# Nanobody variants at a helix and loop surface of MJ0123

The surface that the nanobody covers on MJ0123, an uncharacterized protein from Methanocaldococcus jannaschii, has three parts: a lysine-bearing loop with accessible backbone, a neighboring helical patch, and a C-terminal helix that mixes aliphatic and acidic side chains. All structures and binding outcomes here are computational estimates, and none has been measured.

Target sequence: MKINENKKDIKDIVNEILISLNINESINIEIKPMKQKIASFSFKTKTLRLNKYVVENFDEELLHYIILHELIHFKIKSINHGIKFENELRNYFSKNECDEIELKIIQKLI

Starting nanobody, numbered sequentially rather than by an antibody scheme: DVQLVESGGGLVQAGGSLRLSCAASGFTIRNYVMYWGRQAPGKGREWVSGILPGGGKTAYASSVKGRFTISRDNAKNTLYLQMNNLKPEDTALYYCARAPSLFELFDYLDYWGQGTQVTVSS

Predicted starting complex, target first:
């Protein structure tokens, strides 16, 4: 059994991203087993849902990216990955950096 | 309607090569994460390889890395899997799949091909 004593708490990661995105609304955070997705955001309930396996097994770099991705949708009030979404994401990562992180995510889901 | 049609499978001796094709219709393959998966008899689905939109960066399962190469031809709207140095354990039904987003779990993707059989004899 490995002990990960240095991993930042998920609530701290979420709070840092909310501040960085200038989101002043409170949100709910749920960590649960999920069959179809690694994360989702519900606009109706203002709930960020994170896959329990992902939270427990992904490192902070990947978790930060996943949470940022979902909270950008909340900020722009849209599920679309159009220019508004891209503009927000580019404040944090270049296209190449996004590609590298996304490849790491794909590899961990296998 | 979205459709994925695989071809290029067959019987091949160990050490041999095959190139699989996946013809896509109803959407533009360049805009999606695309996967190859496989399923051996009595086993669950196994992710084999993926390719990102745009620049086309690729990822591979450890069991096939260095032997298989995923690629796509955007002009033909077709995904490929070049399989070299084939082994009996590569025997499976091979299929391509479209991910609607990066964050969908592999077993729950929304569009799958019917598959093409690859059989590797020892």
């Amino acid at each position: 059994m490995k002990i990960n004593e240095n991993k930042k708490d998920i609530k701290d990661i979420v709070n840092e991203i909310l501040i960085s995105l200038n989101i002043n609304e409170s949100i709910n955070i749920e960590i649960k087993p999920m069959k179809q997705k690694i994360a989702s955001f519900s606009f109706k309930t203002k709930t960020l849902r994170l896959n329990k396996y992902v939270v427990e097994n992904f490192d902070e770099e990947l978790l930060h990216y996943i949470i940022l991705h979902e909270l950008i949708h909340f900020k722009i009030k849209s599920i679309n990955h159009g220019i508004k979404f891209e503009n927000e994401l580019r404040n944090y990562f270049s296209k190449n950096e996004c590609d590298e992180i996304e490849l790491k995510i794909i590899q961990k889901l296998i | 309607d979205v459709q994925l049609v695989e071809s290029g499978g067959g019987l091949v001796q160990a050490g041999g090569s095959l190139r699989l094709s996946c013809a896509a219709s109803g959407f533009t393959i360049r805009n999606y994460v695309m996967y190859w998966g496989r399923q051996a008899p009595g086993k669950g689905r196994e992710w084999v390889s993926g390719i990102l939109p745009g620049g086309g960066k690729t990822a591979y399962a450890s069991s096939v890395k260095g032997r298989f190469t995923i690629s796509r031809d955007n002009a033909k709207n077709t995904l490929y899997l070049q399989m070299n140095n084939l082994k009996p354990e590569d025997t499976a039904l091979y299929y391509c799949a479209r991910a609607p987003s990066l964050f969908e779990l592999f077993d729950y993707l929304d569009y799958w091909g019917q598959g093409t059989q690859v059989t590797v004899s020892s």

In the starting design, CDR3 lies along the target loop from K35 to I38 and reaches the patch around target I66 and H69. CDR2 and framework W47 rest on the C-terminal helix, between target N96 and I110. Every swap is in the binder, and each candidate is made from and compared with the current lead, initially this design.

## CDR3 beside the target loop

Candidate 1 combines E104D and L105F, and predicted binding is reduced. In the current lead, binder E104 lies against target K37, while binder L105 follows the loop and forms a backbone hydrogen bond with target Q36. The variant has no reliable pose, so contacts cannot show whether the shorter acid or the bulkier ring is responsible. Neither swap is kept.

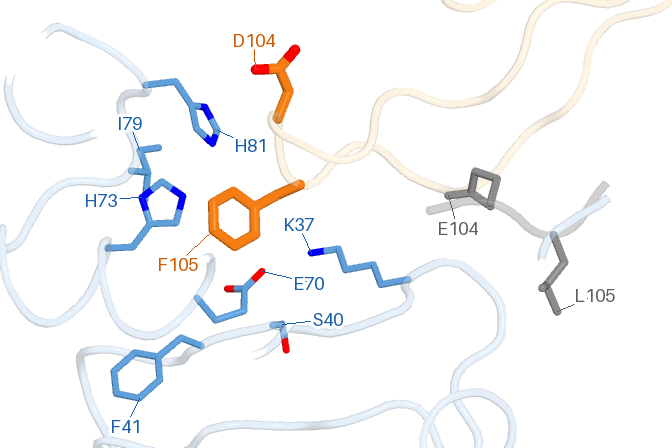
E104D and L105F, with the old binder laid onto the new pose, showing old side chains in gray, new ones in orange and target residues including K37, F41 and E70 in blue. In every panel, a dashed line is a polar contact in that particular model; only those that persist from model to model count as bonds in the text.

## CDR2 and CDR1 on the C-terminal helix

Candidate 2 carries G55S in CDR2 and is favored by the calculation. Glycine makes no consistent contact, whereas serine hydrogen-bonds to target D99, and binder L52 gains contact with target E102. A small hydroxyl plausibly suits this acidic stretch. The candidate becomes the current lead.

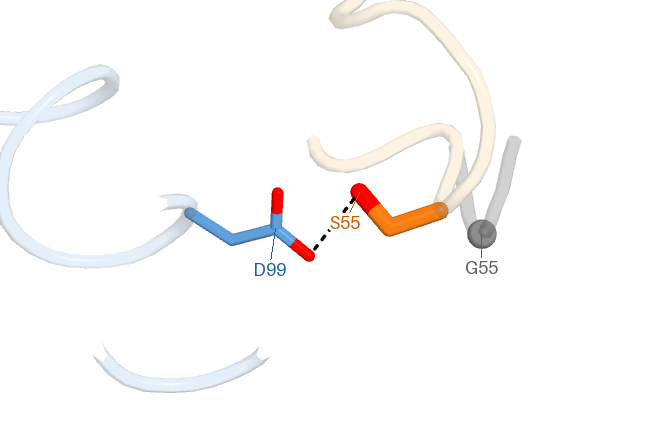
G55S beside target D99.

With Y35L in CDR1, candidate 3 shows improved predicted binding and is carried forward. Tyrosine only grazes target I106, and leucine is similarly peripheral to target I106 and I110. Binder F106 gains packing against target L109 and I110, while binder W47 loses target I106, and binder L52 and S55 lose target D99. Any benefit may therefore come from the neighbors resettling.

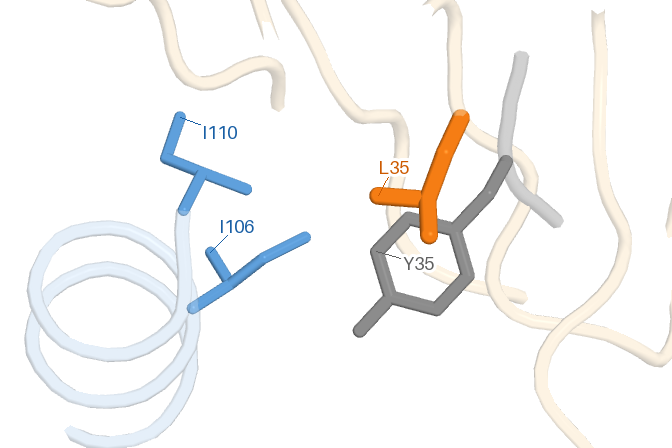
Y35L with target I106 and I110.

## The center of CDR3

Candidate 4 joins A59W in CDR2 to F103L and L105N, and predicted binding is greatly reduced. Beforehand, binder A59 sits against target Q107, binder F103 contacts target I38, I66 and H69, and binder L105 lines the loop. The variant cannot be placed with confidence. Crowding at the helix and lost hydrophobic packing are both possible causes, and the swaps are dropped.

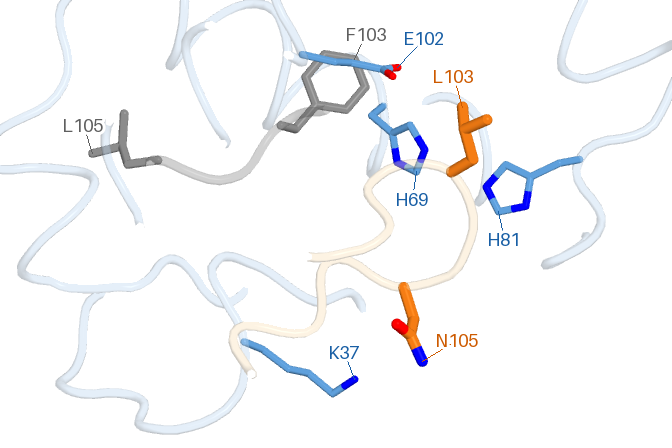
F103L and L105N, with the old binder laid onto the new pose, near target K37, H69, H81 and E102.

The calculation favors candidate 5, L102V with L105V, which becomes the current lead. Binder V102 keeps target E102 and exchanges target I106 for I105. Binder V105 releases target I38 but retains the rest of the loop and the backbone bond to target Q36, while binder E104 gains a salt bridge with target K37. Compact hydrophobic side chains may seat CDR3 more comfortably, although neither swap is tested alone.

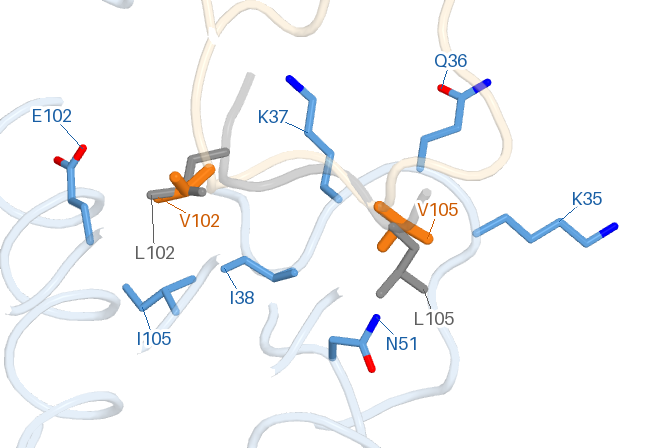
L102V and L105V with target K35 to I38, E102 and I105.

## The CDR2 face and the loop edge

Candidate 6 introduces R30S, K57L and Y108G; predicted binding is improved, and all three are retained. Binder position 30 makes no steady contact in either form. Binder L57 preserves the packing of lysine against target D99 and L103, but gives up a hydrogen bond to target N96 and a salt bridge with target E100. Binder G108 only brushes target K35 and Q36, where tyrosine had packed. These lost contacts do not explain the gain.

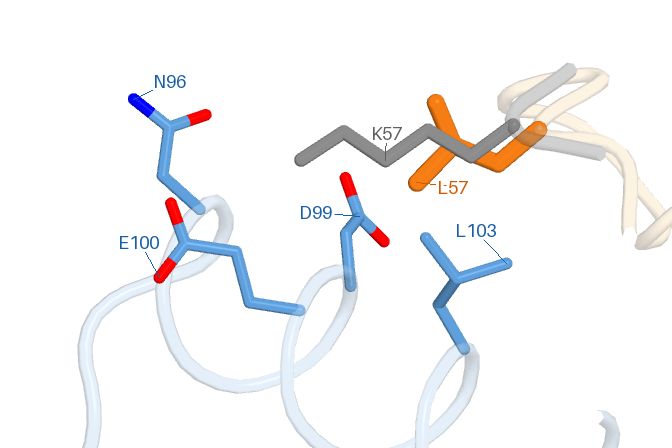
K57L with target N96, D99, E100 and L103.

Candidate 7, with V33I, L57E and V105F, is disfavored by the calculation and set aside. Binder I33 packs more fully against target I106, and binder F105 trades target K37 for I38, N51 and L109. However, binder E57 loses target D99, binder L52 loses target E102 and I106, and binder F103 loses target Y65. The acidic helix may repel glutamate, or the added bulk may displace neighboring side chains.

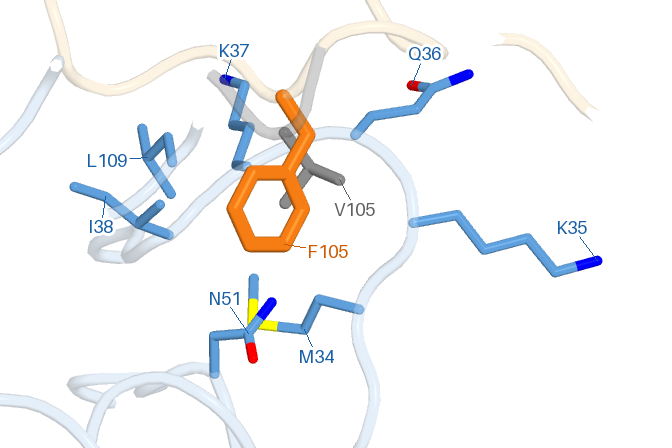
V105F with target M34 to I38, N51 and L109.

For candidate 8, which combines N31S, L57E and V105N, predicted binding is sharply reduced, and the current lead stands. Binder N31 has no stable contact to lose, but binder L57 packs on the helix and binder V105 on the loop. No dependable pose emerges. Making both packing residues polar is a plausible cause, though the individual effects are unresolved.

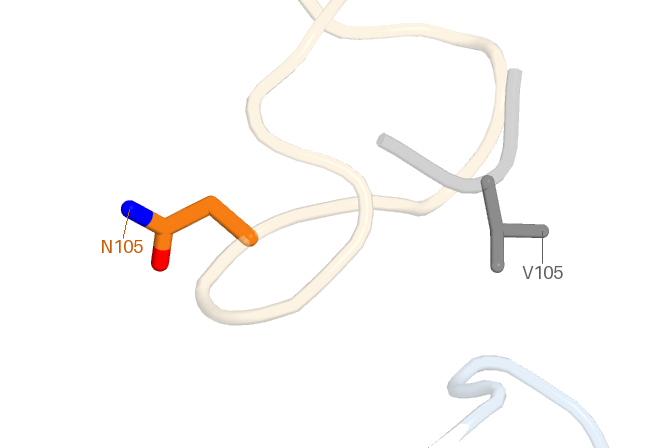
V105N, with the old binder laid onto the new pose.

Candidate 9 carries L52R alone and is strongly disfavored by the calculation. Binder L52 rests against target E102, L103 and I106, and the arginine variant cannot be positioned reliably. Despite the nearby acids, a long charged side chain probably fits poorly against this aliphatic part of the helix. Leucine stays.

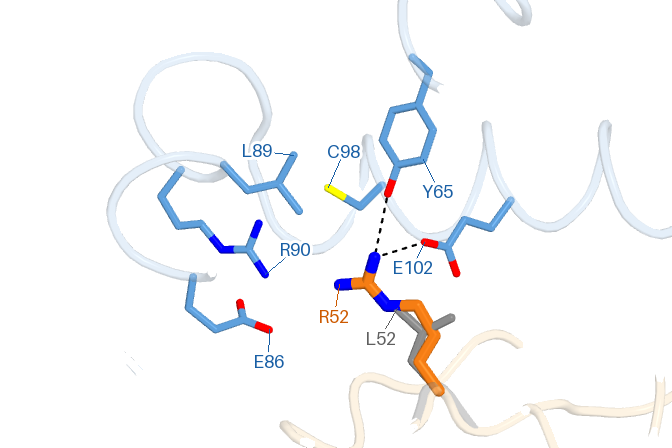
L52R, with the old binder laid onto the new pose, near target residues including Y65, C98 and E102.

## CDR3 at the helical patch

Candidate 10 pairs F103L with E104D, and predicted binding is reduced. Binder D104 maintains the salt bridge with target K37. Leucine at binder position 103 still reaches target I38, I66 and H69, but loses target Y65 and the backbone bond to target I38. The backbone bond between binder V105 and target Q36 also disappears. The smaller side chains appear to loosen the pairing of the two loops, and neither is kept.

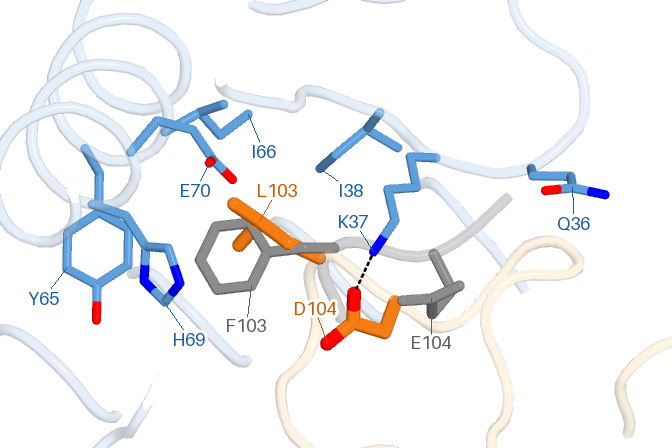
F103L and E104D with target residues including K37, I38, Y65, I66 and H69.

## The helix end and its surroundings

Candidate 11 restores tyrosine through L35Y and is slightly favored by the calculation, becoming the current lead. Binder Y35 packs against target I110, which leucine only skims. Binder F106 leaves the helix, binder V102 and V105 gain target I106 and L109 respectively, and binder D107 forms a backbone bond with target K35. Because the opposite swap is favored in candidate 3, the preference here seems to depend on the surrounding residues.

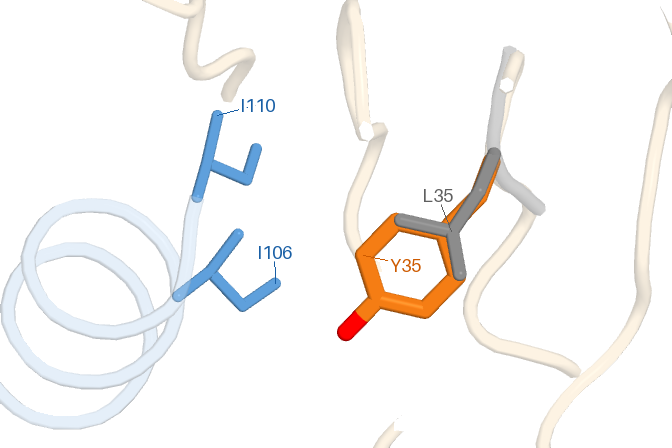
L35Y with target I106 and I110.

S55R, V105T and D107N together give candidate 12 reduced predicted binding, and none is retained. Binder R55 replaces a marginal contact with salt bridges to target D99 and E100 and a hydrogen bond to target N96. Binder T105 adds hydrogen bonds to the loop backbone but loses target L109, and binder N107 lacks the backbone bond to target K35. The new polar contacts may not repay the cost of shedding water.

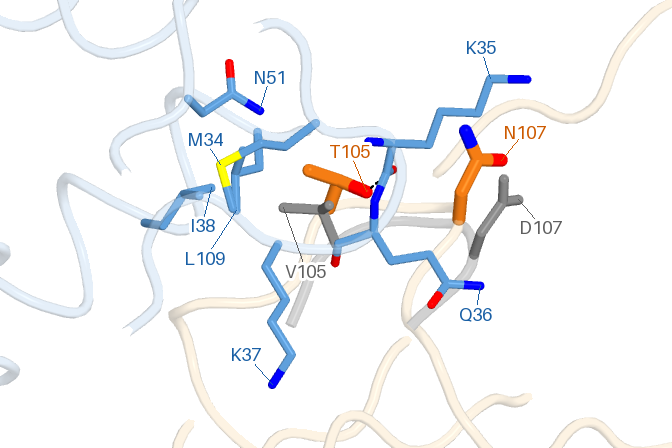
V105T and D107N with target M34 to I38, N51 and L109.

Candidate 13 carries A59G and F106W, and the calculation disfavors it, leaving the current lead in place. Binder A59 packs against target I106 and Q107, whereas glycine makes only glancing contact with the helix. Tryptophan, like the phenylalanine before it, hardly engages the target. Binder E104 gains a salt bridge with target K37, but binder L57 loses target L103. Thinner packing along the helix may account for the result.

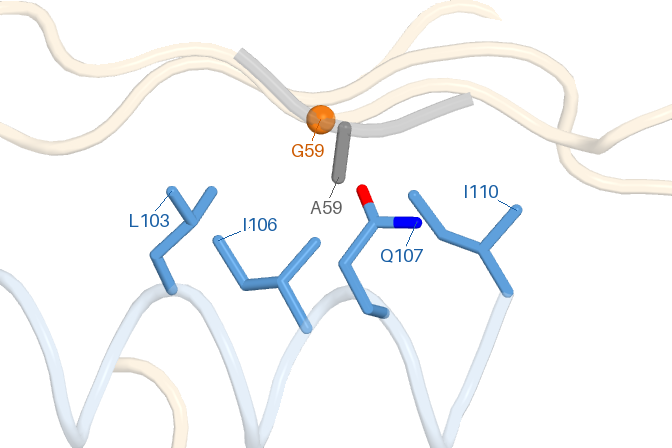
A59G with target L103, I106, Q107 and I110.

In candidate 14 the single swap is F106P, which improves predicted binding and is kept. Phenylalanine only brushes target K35, while proline packs against target L109. Binder E104 gains packing with target K37, although binder V105 loses target L109 and binder D107 loses its contacts with target K35. Proline may help by restraining CDR3 while presenting a compact nonpolar surface to the helix.

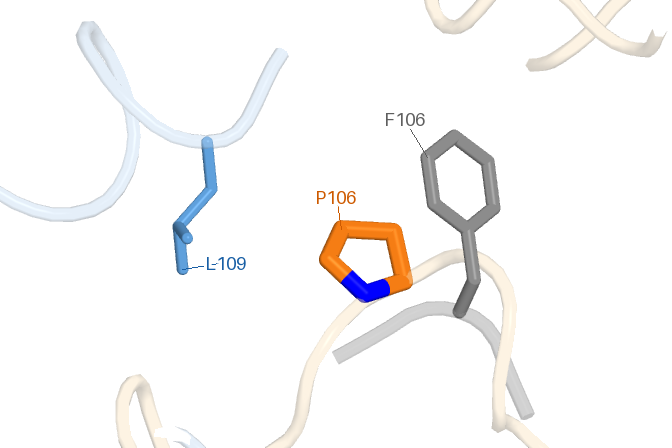
F106P beside target L109.

## The whole interface

Candidate 14 is the best design of the series, with predicted binding greatly improved over the start and a confidently modelled interface. It carries R30S, G55S, K57L, L102V, L105V, F106P and Y108G.

Final sequence: DVQLVESGGGLVQAGGSLRLSCAASGFTISNYVMYWGRQAPGKGREWVSGILPGSGLTAYASSVKGRFTISRDNAKNTLYLQMNNLKPEDTALYYCARAPSVFEVPDGLDYWGQGTQVTVSS

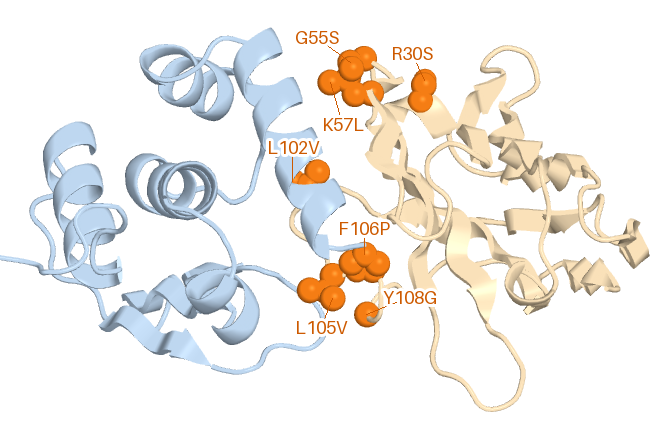
The final complex, with the target in pale blue, the binder in pale orange and side chains that differ from the start as orange spheres.

At the target loop, the predictions favor a CDR3 that pairs backbone to backbone, binder F103 with target I38 and binder V105 with target Q36. The favored arrangement has an aromatic ring at binder position 103 against target Y65, I66 and H69, and glutamate at binder position 104 facing target K37. Compact nonpolar residues at binder positions 102, 105 and 106 complete it, though only the proline is tested alone.

On the C-terminal helix, the predictions favor mostly nonpolar cover from binder L52, L57 and A59, with binder Y35 and W47 against target I110 and the backbone of binder Y60 bonded to target Q107. Serine is preferred to glycine at binder position 55.

The clearest swap to avoid is arginine at binder position 52. Combined swaps also argue, less directly, against arginine at binder position 55, glutamate at 57, glycine or tryptophan at 59, leucine at 103, aspartate at 104, and aromatic or polar residues at 105. Overall, the calculation favors close, modestly sized packing and intact backbone pairing over added bulk or extra polar contacts.